# A minibinder interface on Trichinella succinate dehydrogenase assembly factor 2

A phenylalanine ringed by hydrophobic binder side chains marks this site on mitochondrial succinate dehydrogenase assembly factor 2 from Trichinella. The binder has 63 residues in three helices. All structures and binding changes here are computed by a model, not measured.

Target sequence: MSSLPNLLRKFYVNFRLFSSTTSYNPFREHKSSSLETKRARLLYQSKKRGILENDLILGKFYEEHVNSLTADDLNTYDQLINGEYSEWDIYYWITGKKTVPENLESNVMQMLKSYVKRMNLKKPSSS

Starting binder: PSYEERRRFFRYLSKALGISLDQIYYLQAYLFGNEGEFSEEDEEQLEENKELFEELFDAFLNQ

A model of the two together, with the target as the first chain:
Amino acid sequence: MSSLPNLLRKFYVNFRLFSSTTSYNPFREHKSSSLETKRARLLYQSKKRGILENDLILGKFYEEHVNSLTADDLNTYDQLINGEYSEWDIYYWITGKKTVPENLESNVMQMLKSYVKRMNLKKPSSS
Amino acid sequence: PSYEERRRFFRYLSKALGISLDQIYYLQAYLFGNEGEFSEEDEEQLEENKELFEELFDAFLNQ
């Protein structure tokens, strides 16, 4: 009985029992999501993209802007980096190599494109 | 597994368990992040939950 629905039920039951005896219980924290928790998760995810270019761009962008992003900006950013987009599509959009689809145009997308532009202009003359 | 595959799985879990995507990523960090201060009894349950999570992920990828 290793089907996906059966495994899901087994995991659900076991995790609920486990979470009821520990300090972390996501099933009881439904009243409000902590903005601080979302900010911390997105920092981790920005640095762990799986391609070096996006690890650096998104990681550095997020570190520099996290305190200035509104809740709406954070939700839009979350949908971008956790959506069904390949890392290469994200890279090509934020670097301007492909036109951003209209449904993805947002304040945070404009901030990302501006950030990459500034990164390229500030490229260190390292030797 | 690719980051795209992991993201699809986490969105599936979020809908299936009825908890936010934020909580699903935190759940992964909680189970696998070595940040826990667990008793020996809790460690046994932790390992079972980690195993089930991985089995679930594998089943999701093979559907």

That phenylalanine, target Phe11, shares a helix face with Leu4, Leu7, Leu8, Phe15 and Phe18. The starting binder also meets the target's loop from Tyr24 to Phe27 and a polar surface around Arg41 and Asn82. Every mutation is in the binder, and each design is built on and compared with the current lead, the best design so far.

## The Arg41 surface and the hydrophobic face

Design 1 puts lysine in place of Arg7, phenylalanine in place of Leu17, and tyrosine in place of both Asp22 and Ala29. Arg7 lies against target Asn82, Leu17 against target Leu8 and Tyr12, and Asp22 pairs with target Arg41, while Ala29 has no lasting contact. The design scores above the start and becomes the current lead.

Phe17 additionally reaches target Phe11 and Phe27, Tyr29 covers target Ala40, Arg41 and Tyr44, and Tyr22 hydrogen-bonds to target Arg41 and Asp78. Lys7 only grazes target Tyr85. The rings probably bury more surface, though no single mutation can take the credit.

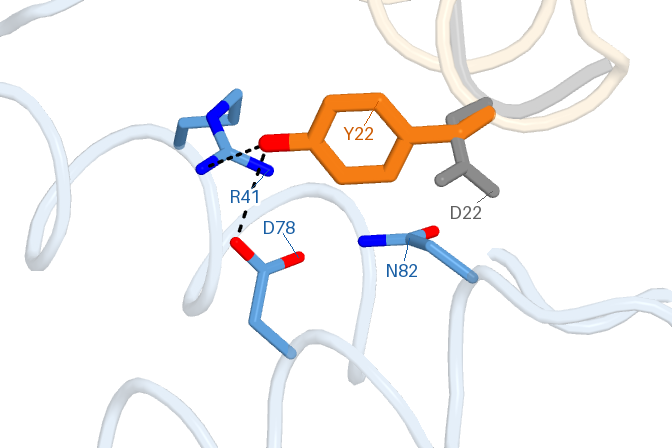
Tyrosine (orange) in place of Asp22 (gray), with target Arg41, Asp78 and Asn82 (blue) and the old binder laid onto the new pose. The close-ups each come from a single predicted structure, whose polar contacts are dashed; the text counts only contacts that most of the models share.

Design 2 has alanine in place of Asp42, which rests on target Phe18 from helix 3. It scores far below the current lead. The model cannot place the binder reliably, and the old contact does not explain so large a drop.

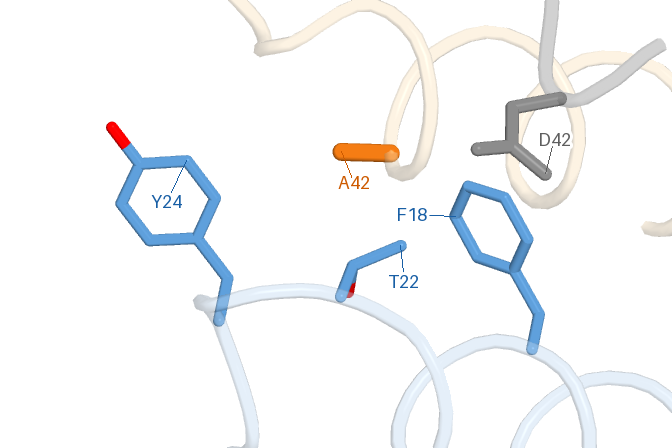
Alanine in place of Asp42, overlaid on the earlier pose, with target Phe18, Thr22 and Tyr24.

## The target's Tyr24 loop

In design 3, alanine stands in place of Gln23, a helix 2 residue that hydrogen-bonds to the backbone of target Pro26 and Arg28. The mutation is predicted to diminish binding sharply. No dependable pose emerges, suggesting that this lead relies on those bonds to hold the loop.

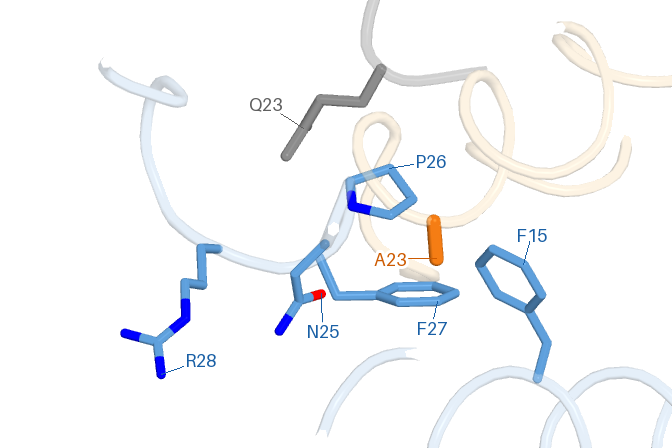
Alanine in place of Gln23, overlaid on the earlier pose, with target Pro26, Phe27 and Arg28.

Design 4 repeats alanine in place of Gln23, adding glutamate in place of Tyr22 and aspartate in place of Tyr26. Tyr22 engages target Arg41 and Asp78, and Tyr26 touches target Pro26 and Arg41. This combination is predicted to bind more tightly, and all three mutations carry forward.

Both acids form salt bridges with target Arg41 and hydrogen bonds to Ser33. Glu22 also pairs with target Lys38, despite sitting near Asp78, and Asp26 hydrogen-bonds to target Tyr24. Ala23 hardly reaches the loop, so the new polar network plausibly makes the glutamine dispensable.

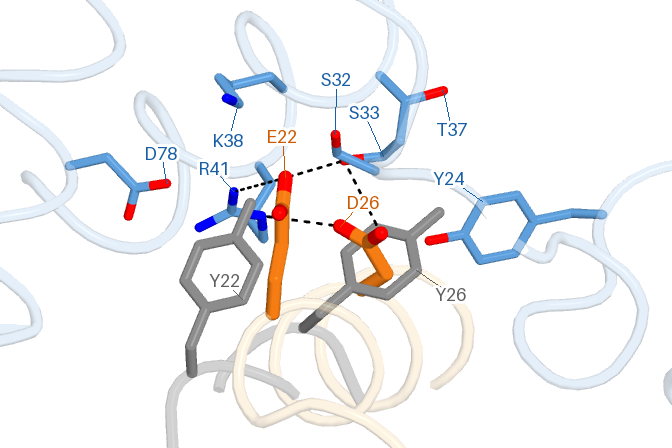
Aspartate in place of Tyr26 and glutamate in place of Tyr22, with target Tyr24, Ser33, Lys38, Arg41 and Asp78.

Design 5 tries valine in place of Ile19, a loop residue touching target Phe27. Predicted binding is essentially unchanged, so isoleucine stays. Valine still reaches the same ring, which may be all this position requires.

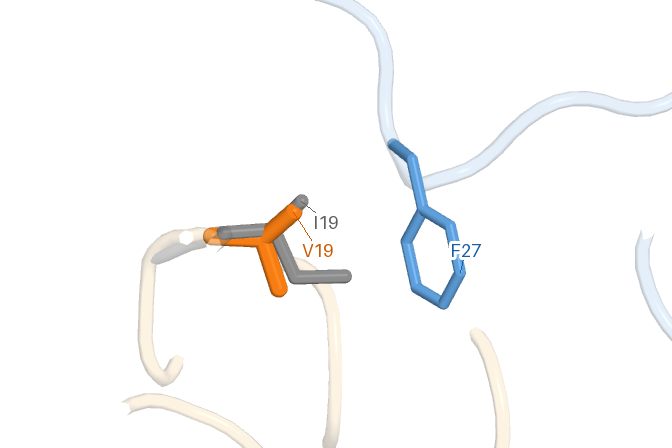
Valine in place of Ile19, beside target Phe27.

## The Phe11 helix and the Glu87 edge

Design 6 places glycine in place of Leu52, which lies across target Lys10, Phe11 and Asn14 from helix 3. It scores about level with the current lead and is not kept. Glycine only brushes target Phe11, so the leucine's packing appears to contribute little.

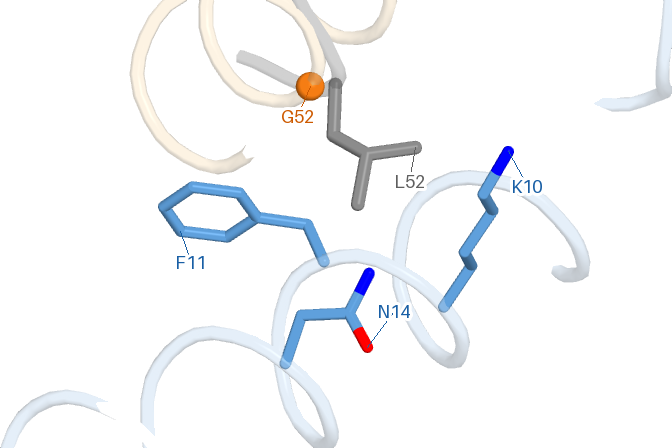
Glycine in place of Leu52, with target Lys10, Phe11 and Asn14.

Design 7 has aspartate in place of Glu4, a helix 1 residue that touches target Ser86 and hydrogen-bonds to the backbone of target Glu87. The mutation is predicted to boost binding and is adopted.

Asp4 keeps those contacts and also settles against Glu87, despite their like charges. Binder Tyr3 gains a backbone-to-backbone hydrogen bond with target Arg49, while Glu22 loses its pairing with target Lys38. The shorter acid may let helix 1 sit closer.

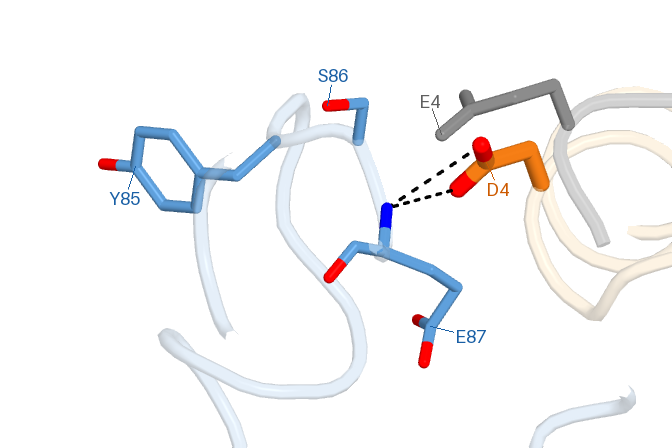
Aspartate in place of Glu4, with target Tyr85, Ser86 and Glu87.

Design 8 combines phenylalanine in place of Tyr25 with arginine in place of Asn49. Tyr25 contacts target Arg41 and Asn82, and Asn49 sits among target Asn14, Phe15 and Phe18, hydrogen-bonding to the Phe15 backbone. The design scores much like the current lead, which stands. Phe25 keeps the ring's contacts and Arg49 hydrogen-bonds to target Asn14, perhaps offsetting losses elsewhere, including the salt bridge from Glu22 to target Arg41.

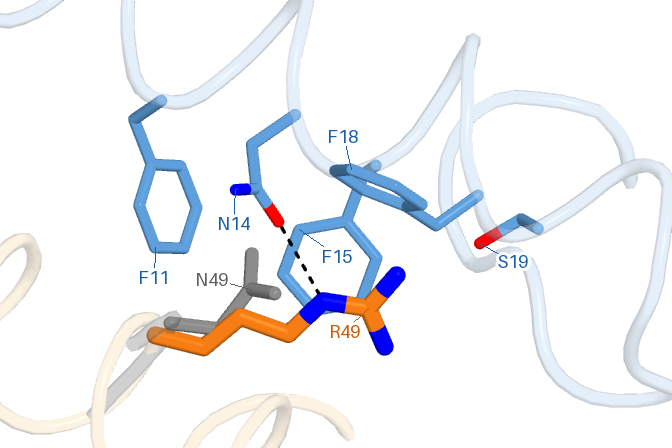
Arginine in place of Asn49, with target Asn14, Phe15 and Phe18.

Design 9 brings histidine in place of Tyr3, methionine in place of Ala23 and leucine in place of Phe60. Tyr3 hydrogen-bonds to target Gln45 and Asn82 and lies against Arg49 and Glu87. Ala23 and Phe60 merely skim target Pro26 and Leu4, respectively. Predicted binding is far weaker, and the model finds no convincing pose. Losing the well-connected tyrosine is a plausible cause, but the mutations are not separated.

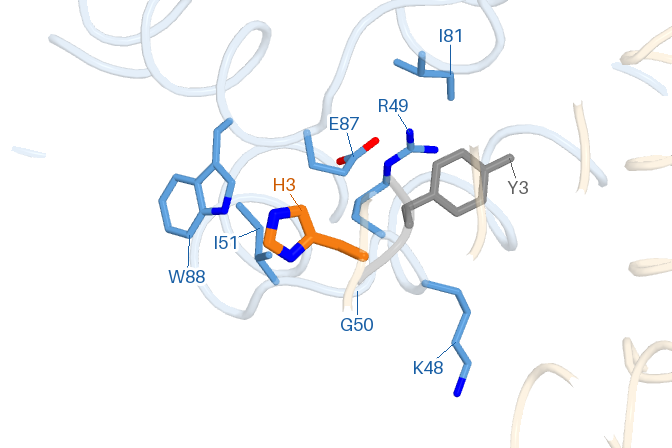
Histidine in place of Tyr3, with target Arg49, Ile81 and Glu87.

Design 10 alters helix 3, with alanine in place of Leu46, which touches target Phe18, and tryptophan in place of Phe53, which touches target Phe11. It scores above the current lead and replaces it. Both positions keep their partners, while Asp26 gains contact with target Tyr24 and Asp42 with target Phe18. A broader ring at one spot and less bulk at the other may seat the helix better.

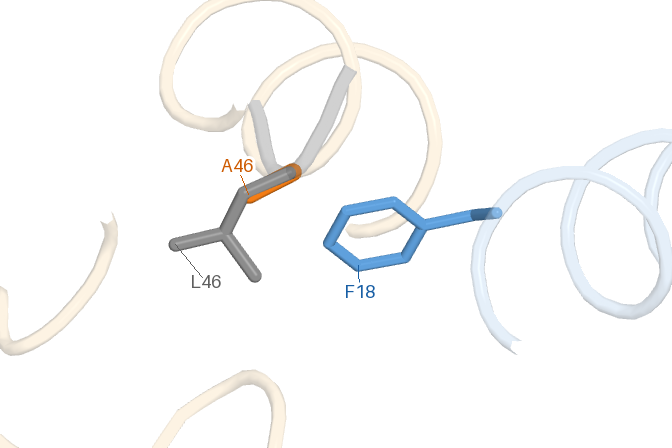
Alanine in place of Leu46, beside target Phe18.

Design 11 pairs alanine in place of Asp4, the partner of target Ser86 and Glu87, with valine in place of Ile19, next to target Phe27. It is predicted to bind much more weakly. Ala4 loses hold of the target, and Tyr3 loses its hydrogen bonds to target Gln45 and Arg49. Valine keeps its contact and is neutral in design 5, so removing the aspartate is the likelier cause.

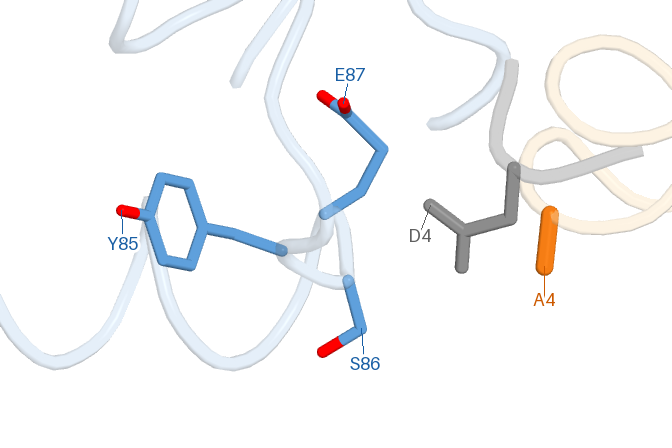
Alanine in place of Asp4, with target Tyr85, Ser86 and Glu87.

Design 12 uses isoleucine in place of Leu27 and tryptophan in place of Leu56. Leu27 meets target Phe11 and Phe15, with a backbone hydrogen bond to target Tyr24, and Leu56 covers target Leu7, Leu8 and Phe11. The pair scores far below the current lead.

Both new side chains keep the hydrophobic partners, and Ile27 also reaches target Pro26 and Phe27. However, the Tyr24 bond disappears, binder Tyr12 and Ala16 leave target Leu8, and Asp26 loses its salt bridge to target Arg41. Branching near the backbone or added bulk may shift the whole fit.

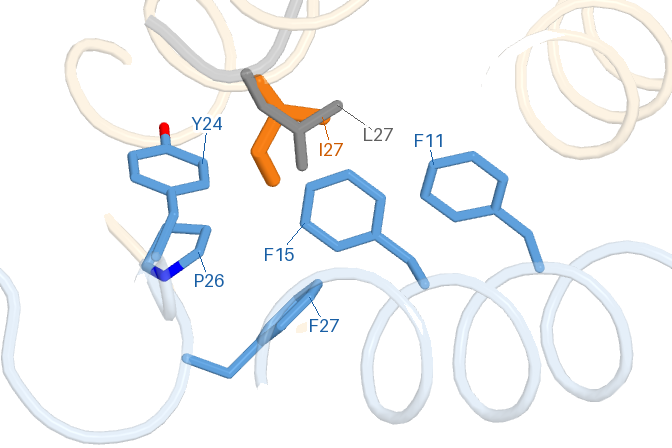
Isoleucine in place of Leu27, with target Phe11, Phe15, Tyr24, Pro26 and Phe27.

Design 13 has histidine in place of Asp4, which engages target Ser86 and Glu87, and tryptophan in place of Asn49, which engages target Asn14 and Phe15. Together they are predicted to diminish binding greatly. His4 only grazes target Tyr85 and Ser86, and Trp49 spreads over target Asn14, Phe15 and Phe18. Each position gives up a hydrogen bond to the target backbone, and either loss could matter.

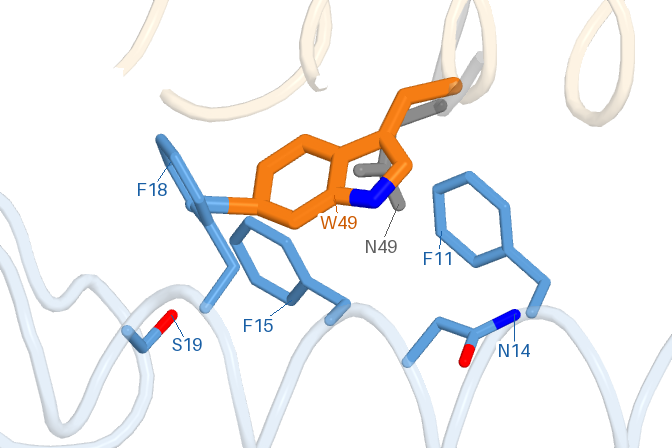
Tryptophan in place of Asn49, with target Asn14, Phe15 and Phe18.

## The Thr21 rim and the Gln45 surface

Design 14 introduces serine in place of Ala16, which touches target Leu8, and alanine in place of Asp42, which touches target Phe18. It is predicted to bind more tightly and becomes the current lead.

Ser16 stays on Leu8, Ala42 makes only glancing contacts, binder Gln45 gains a hydrogen bond to target Thr21, and Leu31 reaches target Phe18. The same alanine scores very poorly in design 2, so its effect seems to depend on context, whether Ser16 or the mutations adopted in between.

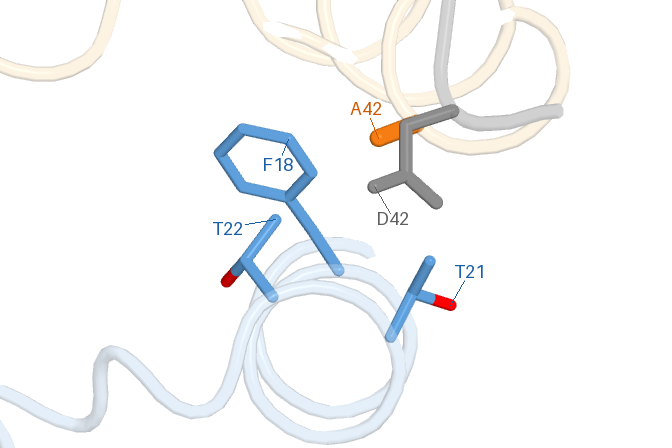
Alanine in place of Asp42, with target Phe18, Thr21 and Thr22.

Design 15 carries phenylalanine in place of Tyr3, lysine in place of Gln28 and tyrosine in place of Glu41. Tyr3 hydrogen-bonds to target Gln45 and Asn82, Gln28 rests on target Tyr44, and Glu41 on target Thr21. The result scores far below the current lead.

Lys28 hydrogen-bonds to Tyr44, and Tyr41 scarcely meets Thr21. Phe3 still lies on target Arg49 and Glu87 but makes no hydrogen bonds. The missing hydroxyl is a reasonable suspect, consistent with design 9, though it is not tested alone.

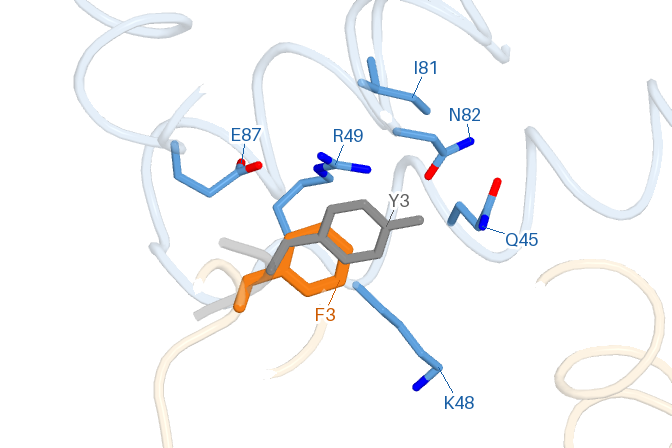
Phenylalanine in place of Tyr3, with target Gln45, Arg49, Asn82 and Glu87.

## The aromatic stretch from Phe11 to Tyr24

Design 16 puts tryptophan in place of Leu52, over target Lys10, Phe11 and Asn14. Much weaker binding is predicted. Trp52 keeps Phe11 and Asn14, but distant hydrogen bonds break, from the Asp26 backbone to target Tyr24 and from binder Gln45 to target Thr21. Since glycine is tolerated here, excess bulk probably displaces the target helix.

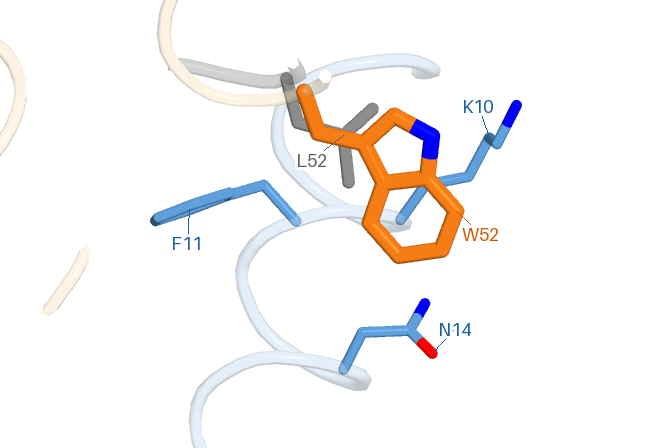
Tryptophan in place of Leu52, with target Lys10, Phe11 and Asn14.

Design 17 has valine in place of Tyr30, a helix 2 residue spanning target Phe18 and Tyr24. It scores below the current lead. Valine retains only Tyr24 and is presumably too short to bridge the rings.

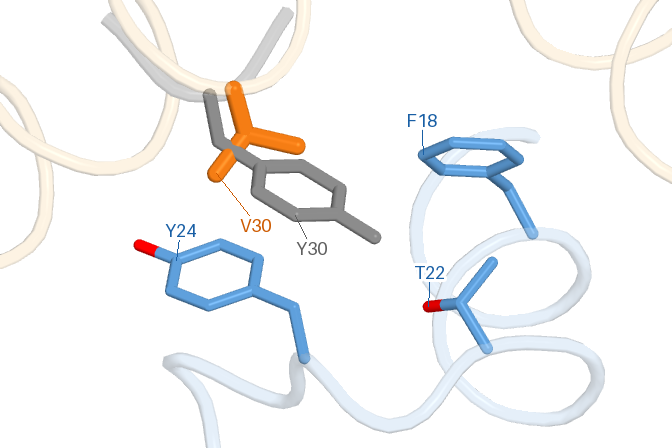
Valine in place of Tyr30, with target Phe18, Thr22 and Tyr24.

Design 18 combines glutamate in place of Arg11, asparagine in place of Glu22, phenylalanine in place of Leu27 and methionine in place of Phe38. Arg11 pairs with target Glu84, Glu22 hydrogen-bonds to target Ser33, Leu27 nestles among target Phe11, Phe15 and Pro26, and Phe38 touches target Phe18. The set is predicted to diminish binding severely, leaving no reliable pose. Repulsion from Glu84 and crowding at binder position 27 are possible, but unseparated, causes.

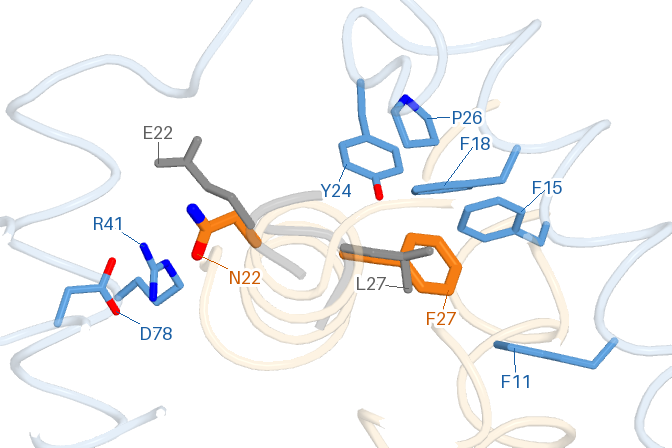
Phenylalanine in place of Leu27 and asparagine in place of Glu22, with target Phe11, Phe15, Tyr24, Pro26 and Arg41.

## The whole interface

Design 14 is the best overall and scores far above the start, with a confidently predicted interface. It accumulates Asp4, Lys7, Ser16, Phe17, Glu22, Ala23, Asp26, Tyr29, Ala42, Ala46 and Trp53.

Final binder: PSYDERKRFFRYLSKSFGISLEAIYDLQYYLFGNEGEFSEEAEEQAEENKELWEELFDAFLNQ

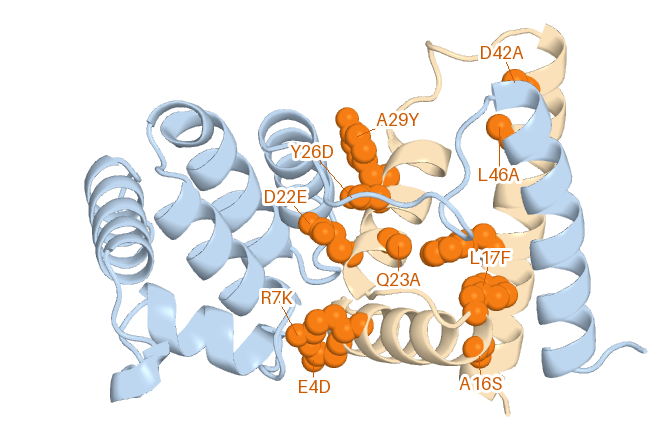
The final complex, with the target pale blue, the binder pale orange and side chains that differ from the start as orange spheres.

On the target's hydrophobic face, the predictions favor fitted packing: binder Phe17 and Trp53 on target Phe11, leucines at 27 and 56, and a ring at 30 bridging target Phe18 and Tyr24. On the polar side, they favor acids at binder 22 and 26 near target Ser33 and Arg41, with Tyr29 against target Tyr44. At the tip of helix 1, they favor hydrogen bonding from Tyr3 to target Gln45 and Asn82, and from a short Asp4 to the target Glu87 backbone. Many of these preferences rest on grouped mutations.

The predictions tolerate smaller residues at binder 19 and 52. They argue against tryptophan at 52, valine at 30, and the tested combinations that replace Tyr3, Asp4 or Leu27. Alanines at 23 and 42 are favored only alongside other changes, so neither should be assumed to transfer to another binder.